# Fitting a minibinder to a Prunus ubiquitin-like protein

The target was a ubiquitin-like domain-containing protein from Prunus, the genus of cherries and plums. The site lay in its N-terminal part, where strands, a loop and a helix present a mix of hydrophobic and polar side chains.

Target sequence: MTSIYVVCRGIVYPALLIPFTTRIIDLKQLIWQVFQVPILPERQELSCGQLLRDELTLQDYGIPPNAAIHVLVKIHVRICLSSQGPYYDYVVHEGTTMGDLKARLHADHGVVIENKVLRTNTTHHDDRTQLWAAGAVEGTELYLDDPRPRGRPRRGG

The starting design, a helical minibinder of 81 residues: NLEELEEEEEEFEEMAQEMRREVDDPEIRRELEEIVREYEENRDSMTREELRRLFRRLMILLYRYLRRRGPEAQRRFFIRQ

Here is the predicted structure of the unmutated complex.
């Protein structure tokens, strides 16, 4: 037996006493049933320093007593550099921050991210904002904007 | 592989014993005894997947009970553990 804390969307739930041999898929079922979290097990992504695979156990990962297990939802998002592209598609969890997305975009594709901000609709989000807090859902498009007001782009040299 | 099954059996038995001490709801106790009976009757022929299915039923039953009783029962159960 061991004790863990479930953390979901900024909420730390009461400690959960469970067998150390509990599979991650079974933990997802308990989270759904016990905490009334409206996230079906198949949409849950669990993390404790790393993403946790369904077929493995808490014991397999060596989860320490009183560890925080983060509940995240997998979503597809698209990062748009303009209305006409280029577009970059990502499968991430809703706990991913805007800063994380920008860093991945830069690392993966060499995109310039300095002084750029991710926007949903008309709202610019700071780097610490998580996708769920920005209202992001499956299929959400985020635009990588320069937040400074500007006229028509100038032709560079 | 057989060592992993034995560990899972020990965890199942430990949880079932703890639930027998805690659960006072007659309906929930009946369901608990049904799960335990299935375990005892099939222990020698049970696969790991069958045990895990029983264990999931046991855990869901526990937290269905705790949910009906409210946060006070949940705190009492966790304190004893």
């Amino acid at each position: 037996m061991t004790s863990i804390y479930v953390v979901c969307r900024g909420i730390v739930y009461p400690a959960l006493l469970i067998p150390f041999t509990t599979r991650i898929i079974d933990l997802k079922q308990l989270i759904w049933q016990v905490f009334q979290v409206p996230i079906l097990p198949e949409r849950q992504e669990l993390s404790c320093g790393q993403l946790l695979r369904d077929e493995l156990t808490l014991q397999d990962y060596g989860i320490p007593p009183n560890a925080a297990i983060h509940v995240l939802v997998k979503i597809h998002v698209r990062i748009c550099l303009s209305s006409q592209g280029p577009y970059y598609d990502y499968v991430v969890h809703e706990g991913t921050t805007m800063g994380d997305l920008k860093a991945r975009l830069h690392a993966d594709h060499g995109v310039v991210i300095e002084n750029k901000v991710l926007r949903t609709n008309t709202t610019h989000h700071d780097d610490r904002t998580q996708l769920w807090a920005a209202g992001a859902v499956e299929g959400t498009e985020l635009y990588l904007d320069d937040p400074r007001p500007r006229g028509r782009p100038r032709r560079g040299g | 592989n057989l060592e992993e099954l034995e560990e899972e059996e020990e965890e199942f038995e430990e949880m079932a014993q703890e639930m027998r001490r805690e659960v006072d709801d007659p309906e929930i106790r009946r369901e608990l005894e049904e799960i335990v009976r299935e375990y005892e009757e099939n222990r020698d022929s049970m696969t790991r997947e069958e045990l895990r299915r029983l264990f999931r039923r046991l855990m869901i039953l526990l937290y269905r009970y705790l949910r009906r009783r409210g946060p006070e029962a949940q705190r009492r159960f966790f304190i004893r553990q």

All structures and binding effects described here were computed by a prediction model, not measured in a laboratory. Each variant was made from the current lead, meaning the best design up to that point.

## 1. E7→R and I60→M

Under E7→R and I60→M, predicted binding to the target was worse. The substitutions reversed a charge in binder helix 1 and replaced a branched side chain with a flexible one in helix 3. Neither the starting design nor the variant could be placed reliably on the target, so contacts offered no explanation.

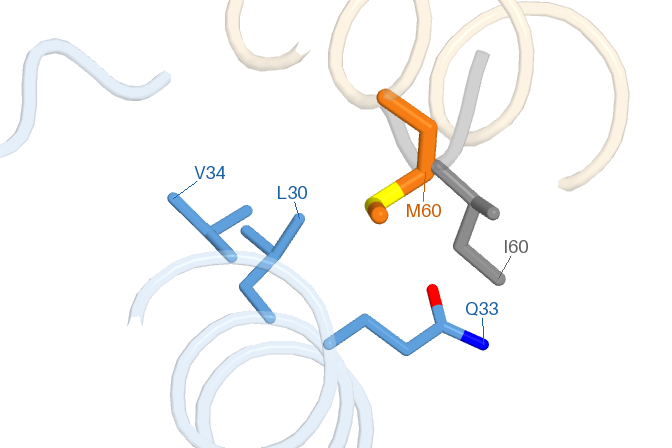
I60→M near target L30, Q33 and V34, with the old side chain in gray, the new one in orange and target residues in blue. Each close-up shows one of several predicted models, with close polar atoms joined by dashes; the description keeps to bonds found in a majority of the models.

## 2. E18→L and R67→M

E18→L with R67→M versus the current lead was a tie in predicted binding. Exchanging charged side chains for hydrophobic ones in binder helices 1 and 3 left the docking as uncertain as before.

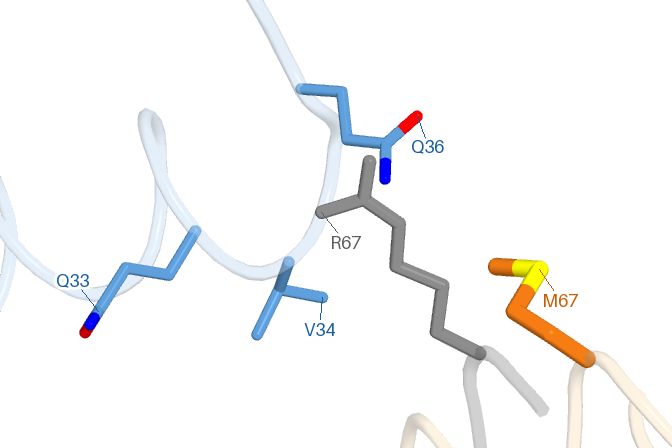
R67→M near target Q33, V34 and Q36.

## 3. E14→K and R52→K

Introduced into this binder, E14→K and R52→K were a predicted setback for binding. The first reversed a charge in helix 1, while the second preserved one in helix 3. Without a dependable complex, the cause remained unclear.

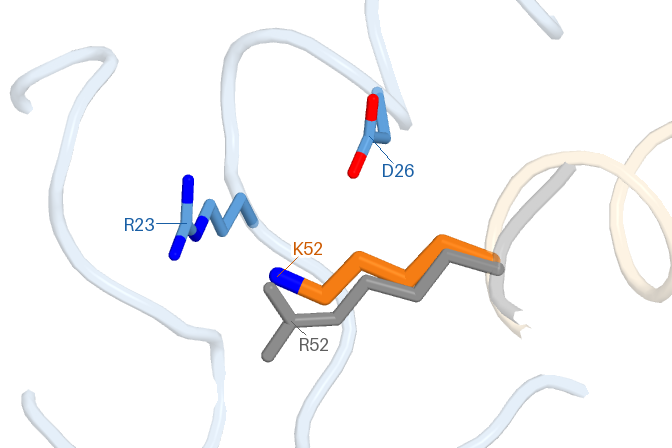
R52→K near target R23 and D26, with the old binder laid onto the new pose.

## 4. M59→F and F77→I

Computed affinity after M59→F and F77→I was reduced. Binder helix 3 gained an aromatic ring and helix 4 lost one, but no clear binding mode emerged to show which mattered.

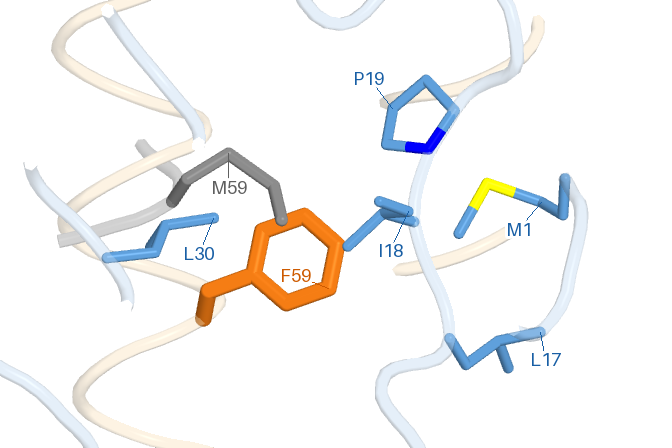
M59→F among target M1, L17, I18, P19 and L30.

## 5. F55→T and F77→W

With the current lead as the baseline, F55→T and F77→W kept predicted affinity about level. In this model, binder T55 grazed target P19, and the large ring of binder W77 rested on target L17. These contacts brought no overall advantage, and the starting design remained the lead.

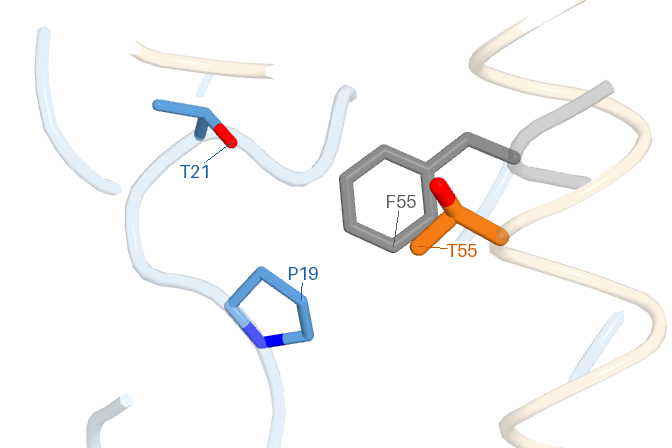
F55→T near target P19 and T21.

## 6. R56→L

R56→L likely favored complex formation, according to the prediction. The new leucine, in binder helix 3, settled against D26, Q29 and L30 of the target's helix, whereas the starting design had no well-defined placement.

Leucine can cover a hydrophobic neighbor and the carbon portions of polar side chains without burying a charge of its own. That probably suited this spot better than a long, strongly hydrated arginine. The variant became the current lead.

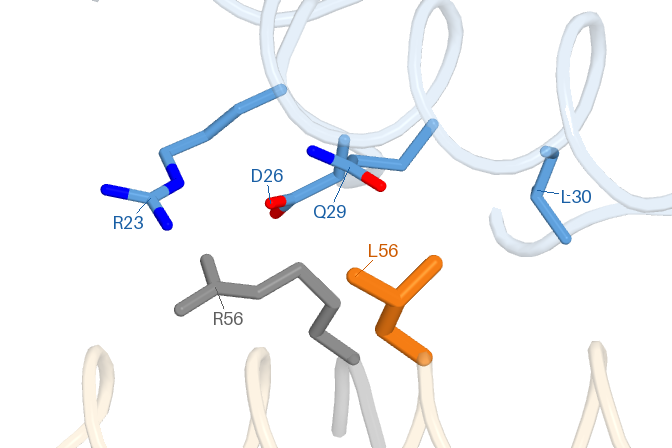
R56→L near target R23, D26, Q29 and L30.

## 7. E7→Q and R52→H

Under E7→Q and R52→H, modelled binding was essentially unaffected. Binder position 7 made no lasting target contact with either side chain. In helix 3, histidine lay against target R23, as arginine had. The similar contacts fitted the similar outcome, and the variant was not kept.

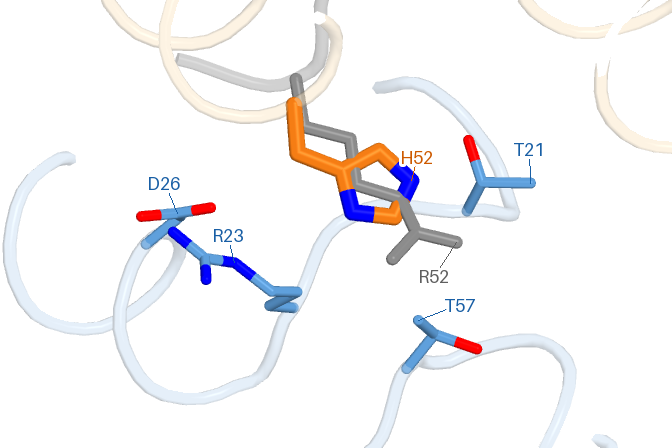
R52→H near target T21, R23, D26 and T57.

## 8. R52→H and Y63→N

R52→H with Y63→N versus the current lead gave the variant a large predicted advantage in binding. Binder H52 now hydrogen-bonded to target R23 as well as leaning on it. Further along helix 3, N63 did what tyrosine had done, touching target L16 and V34 and hydrogen-bonding to the backbone of target L17.

Elsewhere, binder E7 reached target T21, binder M15 reached target P19 and binder M59 reached target T22, while binder Q81 left target L17. A smaller residue at 63 may have let the helices seat more snugly. R52→H had brought no gain in variant 7, which hints at a role for Y63→N, but the two may have depended on each other. Both were carried forward.

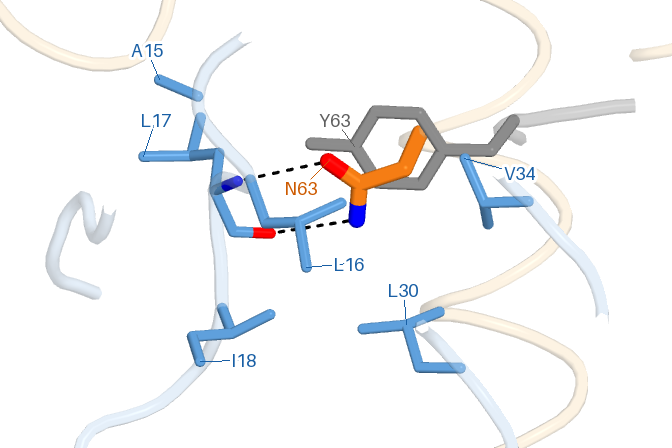
Y63→N among target L16, L17, I18, L30 and V34.

## 9. N1→S and N63→H

Introduced together, N1→S and N63→H were predicted to be neutral for binding. The binder's first residue stayed out of the interface. H63 preserved the asparagine's contacts, including the backbone hydrogen bond, and also pressed against target L17.

The recently gained contacts of binder E7, M15 and M59 disappeared, while binder M59, F78 and Q81 met target M1, A15 and L17, respectively. The exchange apparently balanced out, and the lead kept N63.

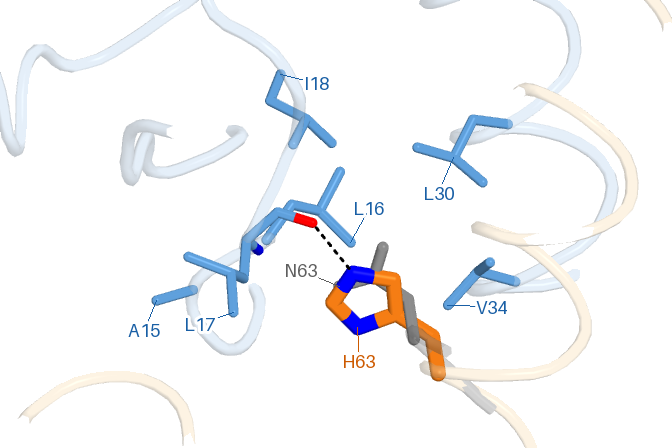
N63→H among target A15, L16, L17 and V34.

## 10. H52→L and N63→D

Predicted affinity after H52→L and N63→D was sharply reduced, and the binder no longer had a reliable position on the target. A leucine side chain cannot hydrogen-bond to target R23. Aspartate resembles asparagine in shape, but lacks its hydrogen-bond donor and would bring a negative charge beside the hydrophobic L16 and V34 of the target. Either change, or both, could have been responsible.

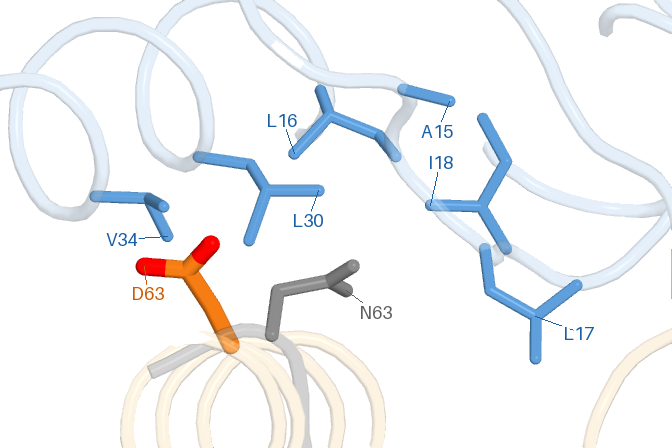
N63→D near target L16, L17 and V34, with the variant laid onto the earlier design's pose.

## 11. H52→R and L56→R

Relative to the current lead, H52→R and L56→R greatly lowered computed affinity. Binder R52 lost the histidine's hydrogen bond and put a positive charge close to target R23. Binder R56 formed a salt bridge with target D26 and still touched Q29, but gave up target L30. The hydrogen bond from binder Q74 to target S3 also vanished.

Charge repulsion and lost hydrophobic packing plausibly outweighed the salt bridge. The variant still carried N63, so that residue was not sufficient by itself.

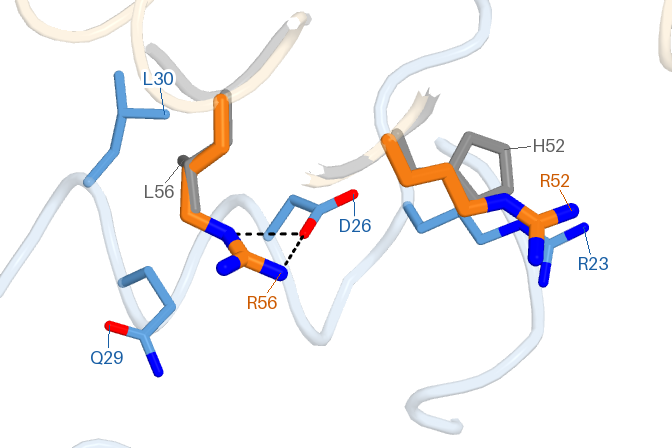
L56→R and H52→R near target R23, D26, Q29 and L30.

## 12. E11→N

E11→N was predicted to disfavor complex formation. In binder helix 1, E11 had lain against target P19 and hydrogen-bonded to target T21 and the backbone of F20. Asparagine only brushed T21, probably because it is too short, and lacks the charge, to hold this loop as glutamate did.

Binder E7 and M15 also lost their packing on the loop, and binder R64 lost its hydrogen bond to the backbone of target Q33. The lead kept E11.

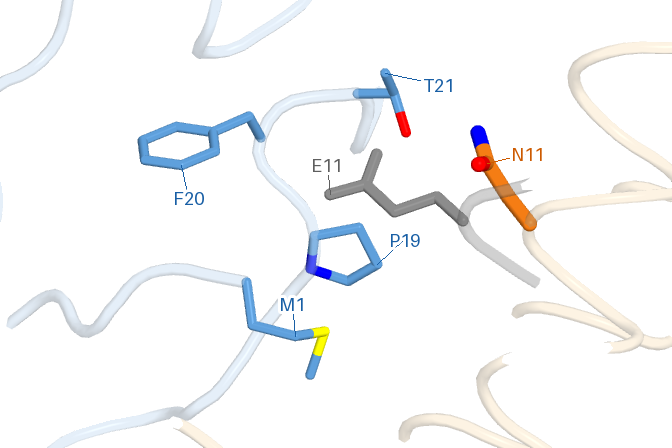
E11→N near target M1, P19, F20 and T21.

## 13. R64→K and Q74→R

Under R64→K and Q74→R, predicted binding was better. In helix 3, K64 surrendered the arginine's hydrogen bond to the backbone of target Q33 and merely skimmed Q33 and V34. In helix 4, position 74 traded a hydrogen bond to target S3 for packing against target A15. Meanwhile, binder R67 gained a hydrogen bond to target Q36.

The new contacts may have been worth more than the old ones, though neither substitution was tested alone. Both entered the current lead.

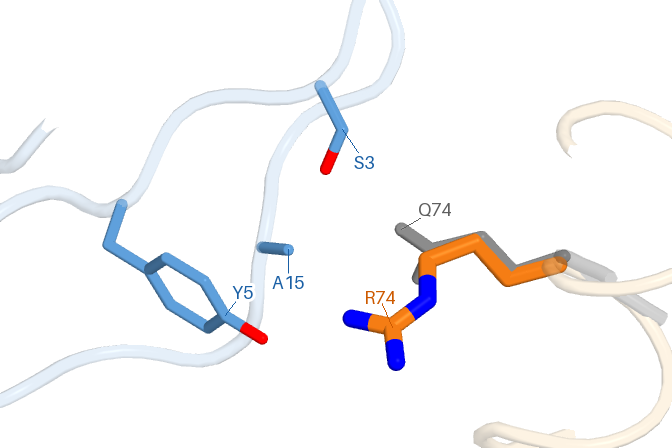
Q74→R near target S3, Y5 and A15.

## 14. F77→I

F77→I versus the current lead left the predicted binding advantage with the lead. The phenylalanine in helix 4 had covered target L17, whereas isoleucine made no consistent contact, presumably for lack of reach.

Contacts in binder helix 1 changed too. E7 lost its hydrogen bond to target Q59, E8 left target T21, and E11 shifted its packing from target P19 to T21. The ring may therefore have helped to orient the whole binder.

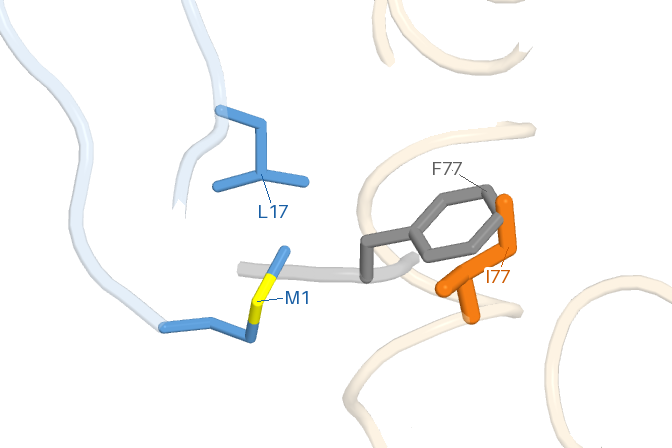
F77→I near target M1 and L17.

## 15. E14→Q and S45→T

Introduced into the lead, E14→Q and S45→T were a neutral change for modelled binding. Neither position, one in helix 1 and the other in a loop, engaged the target before or after. Binder R67 lost its hydrogen bond to target Q36 at no evident cost, suggesting that this bond was dispensable.

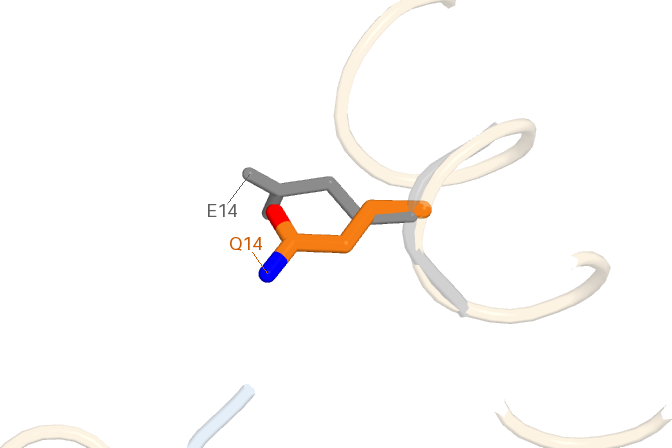
E14→Q, with no target residue close enough to be drawn.

## 16. E8→Q and I60→S

Expected affinity after E8→Q and I60→S was greatly reduced, and the docking became uncertain. In the lead, binder E8 had touched target T21, and binder I60 had nestled against target L30 and Q33. Small, polar serine would cover that part of the target's helix poorly. This is a plausible cause, although the lost charge at position 8 could also have contributed.

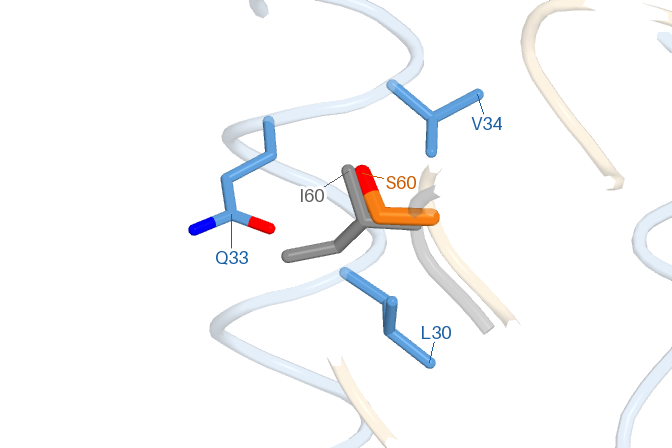
I60→S near target L30, Q33 and V34.

## 17. E7→Q

Compared with the current lead, E7→Q kept predicted affinity at about baseline. Like glutamate, glutamine lay against target T21 and hydrogen-bonded to target Q59. The two side chains are similar in length, and these contacts apparently did not require a charge. The lead stayed as it was.

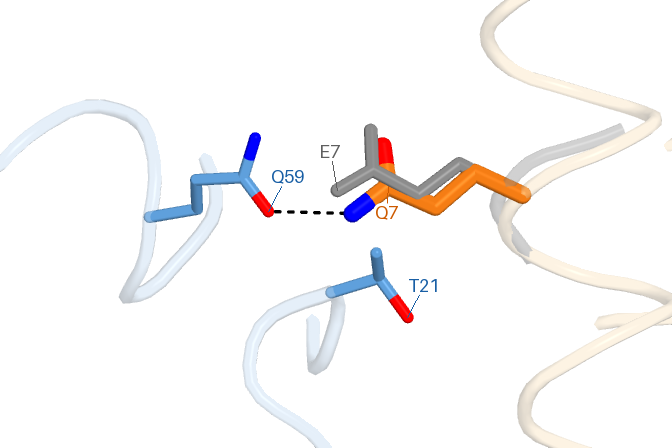
E7→Q near target T21 and Q59.

## 18. E7→Q and E14→Q

E7→Q with E14→Q likely left complex formation unaffected, by the model's estimate. Binder Q7 again maintained the contacts with target T21 and Q59, and position 14 stayed clear of the interface. Removing both negative charges from helix 1 was tolerated but was not carried forward.

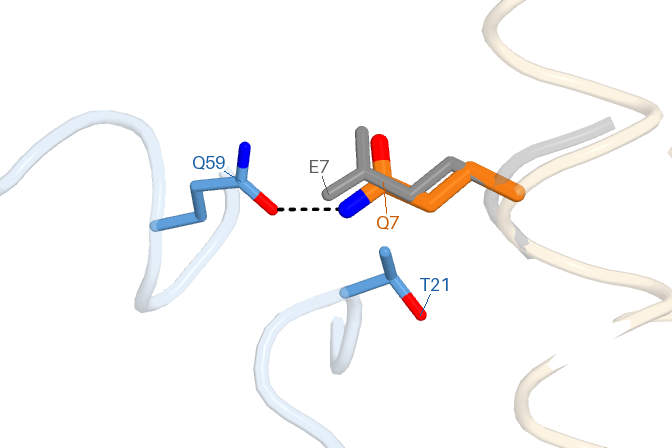
E7→Q in this double variant, near target T21 and Q59.

## 19. E7→Q and R67→V

Under E7→Q and R67→V, predicted binding was about the same. Position 7 behaved as before. In helix 3, R67 had rested on target F35 and hydrogen-bonded to target Q36 and the backbone of V34, while valine made only glancing contact with target P14, V34 and F35.

The contacts alone would have suggested a loss. Perhaps the arginine's interactions only just repaid the cost of immobilizing and partly dehydrating it. The lead was retained.

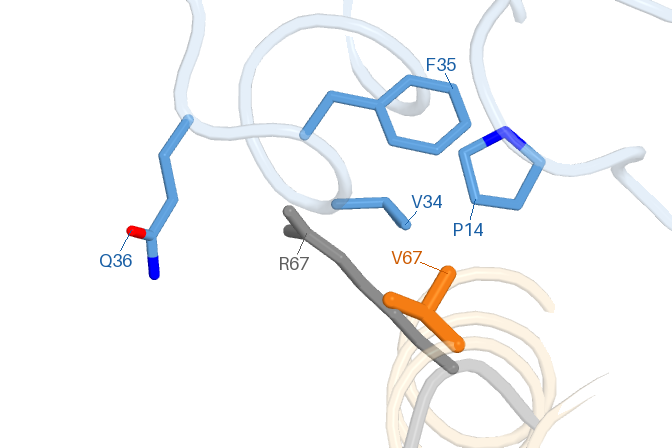
R67→V near target P14, V34, F35 and Q36.

## The final design

The best design was variant 13, carrying R52→H, R56→L, Y63→N, R64→K and Q74→R. It was predicted to bind far better than the start, with a confidently modelled interface.

Final sequence: NLEELEEEEEEFEEMAQEMRREVDDPEIRRELEEIVREYEENRDSMTREELHRLFLRLMILLNKYLRRRGPEARRRFFIRQ

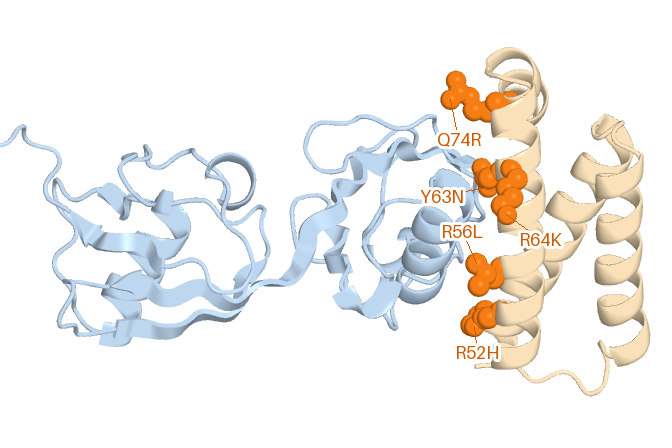
The final complex, with the target in pale blue, the binder in pale orange and the side chains that differ from the start as orange spheres.

## What this target wants from a binder

The predictions favored a largely hydrophobic face on binder helix 3. L56 and I60 lay along the target's helix, F55 and M59 met the region around target P19, and L62 and L66 covered target L17. Leucine clearly beat arginine at 56, while the variant with serine at 60 fared badly. From helix 4, an aromatic ring at 77 reached target L17 where isoleucine did not.

Around this face, the models favored well-placed polar groups: glutamate at binder position 11 for the target's P19–T21 loop, histidine at 52 beside target R23, and asparagine or histidine at 63 for the backbone of target L17. Binder E49 added a salt bridge to target R23, and binder K64 and R74 were favored as a pair. Positions 1, 14, 45 and 67 tolerated the substitutions tried in the docked leads, as did 7 with glutamine.

The predictions argue against shortening binder E11 to asparagine, restoring arginines at 52 and 56, or combining leucine at 52 with aspartate at 63. They also suggest keeping the hydrophobic cover over target L17 and L30, even when a salt bridge is on offer in its place.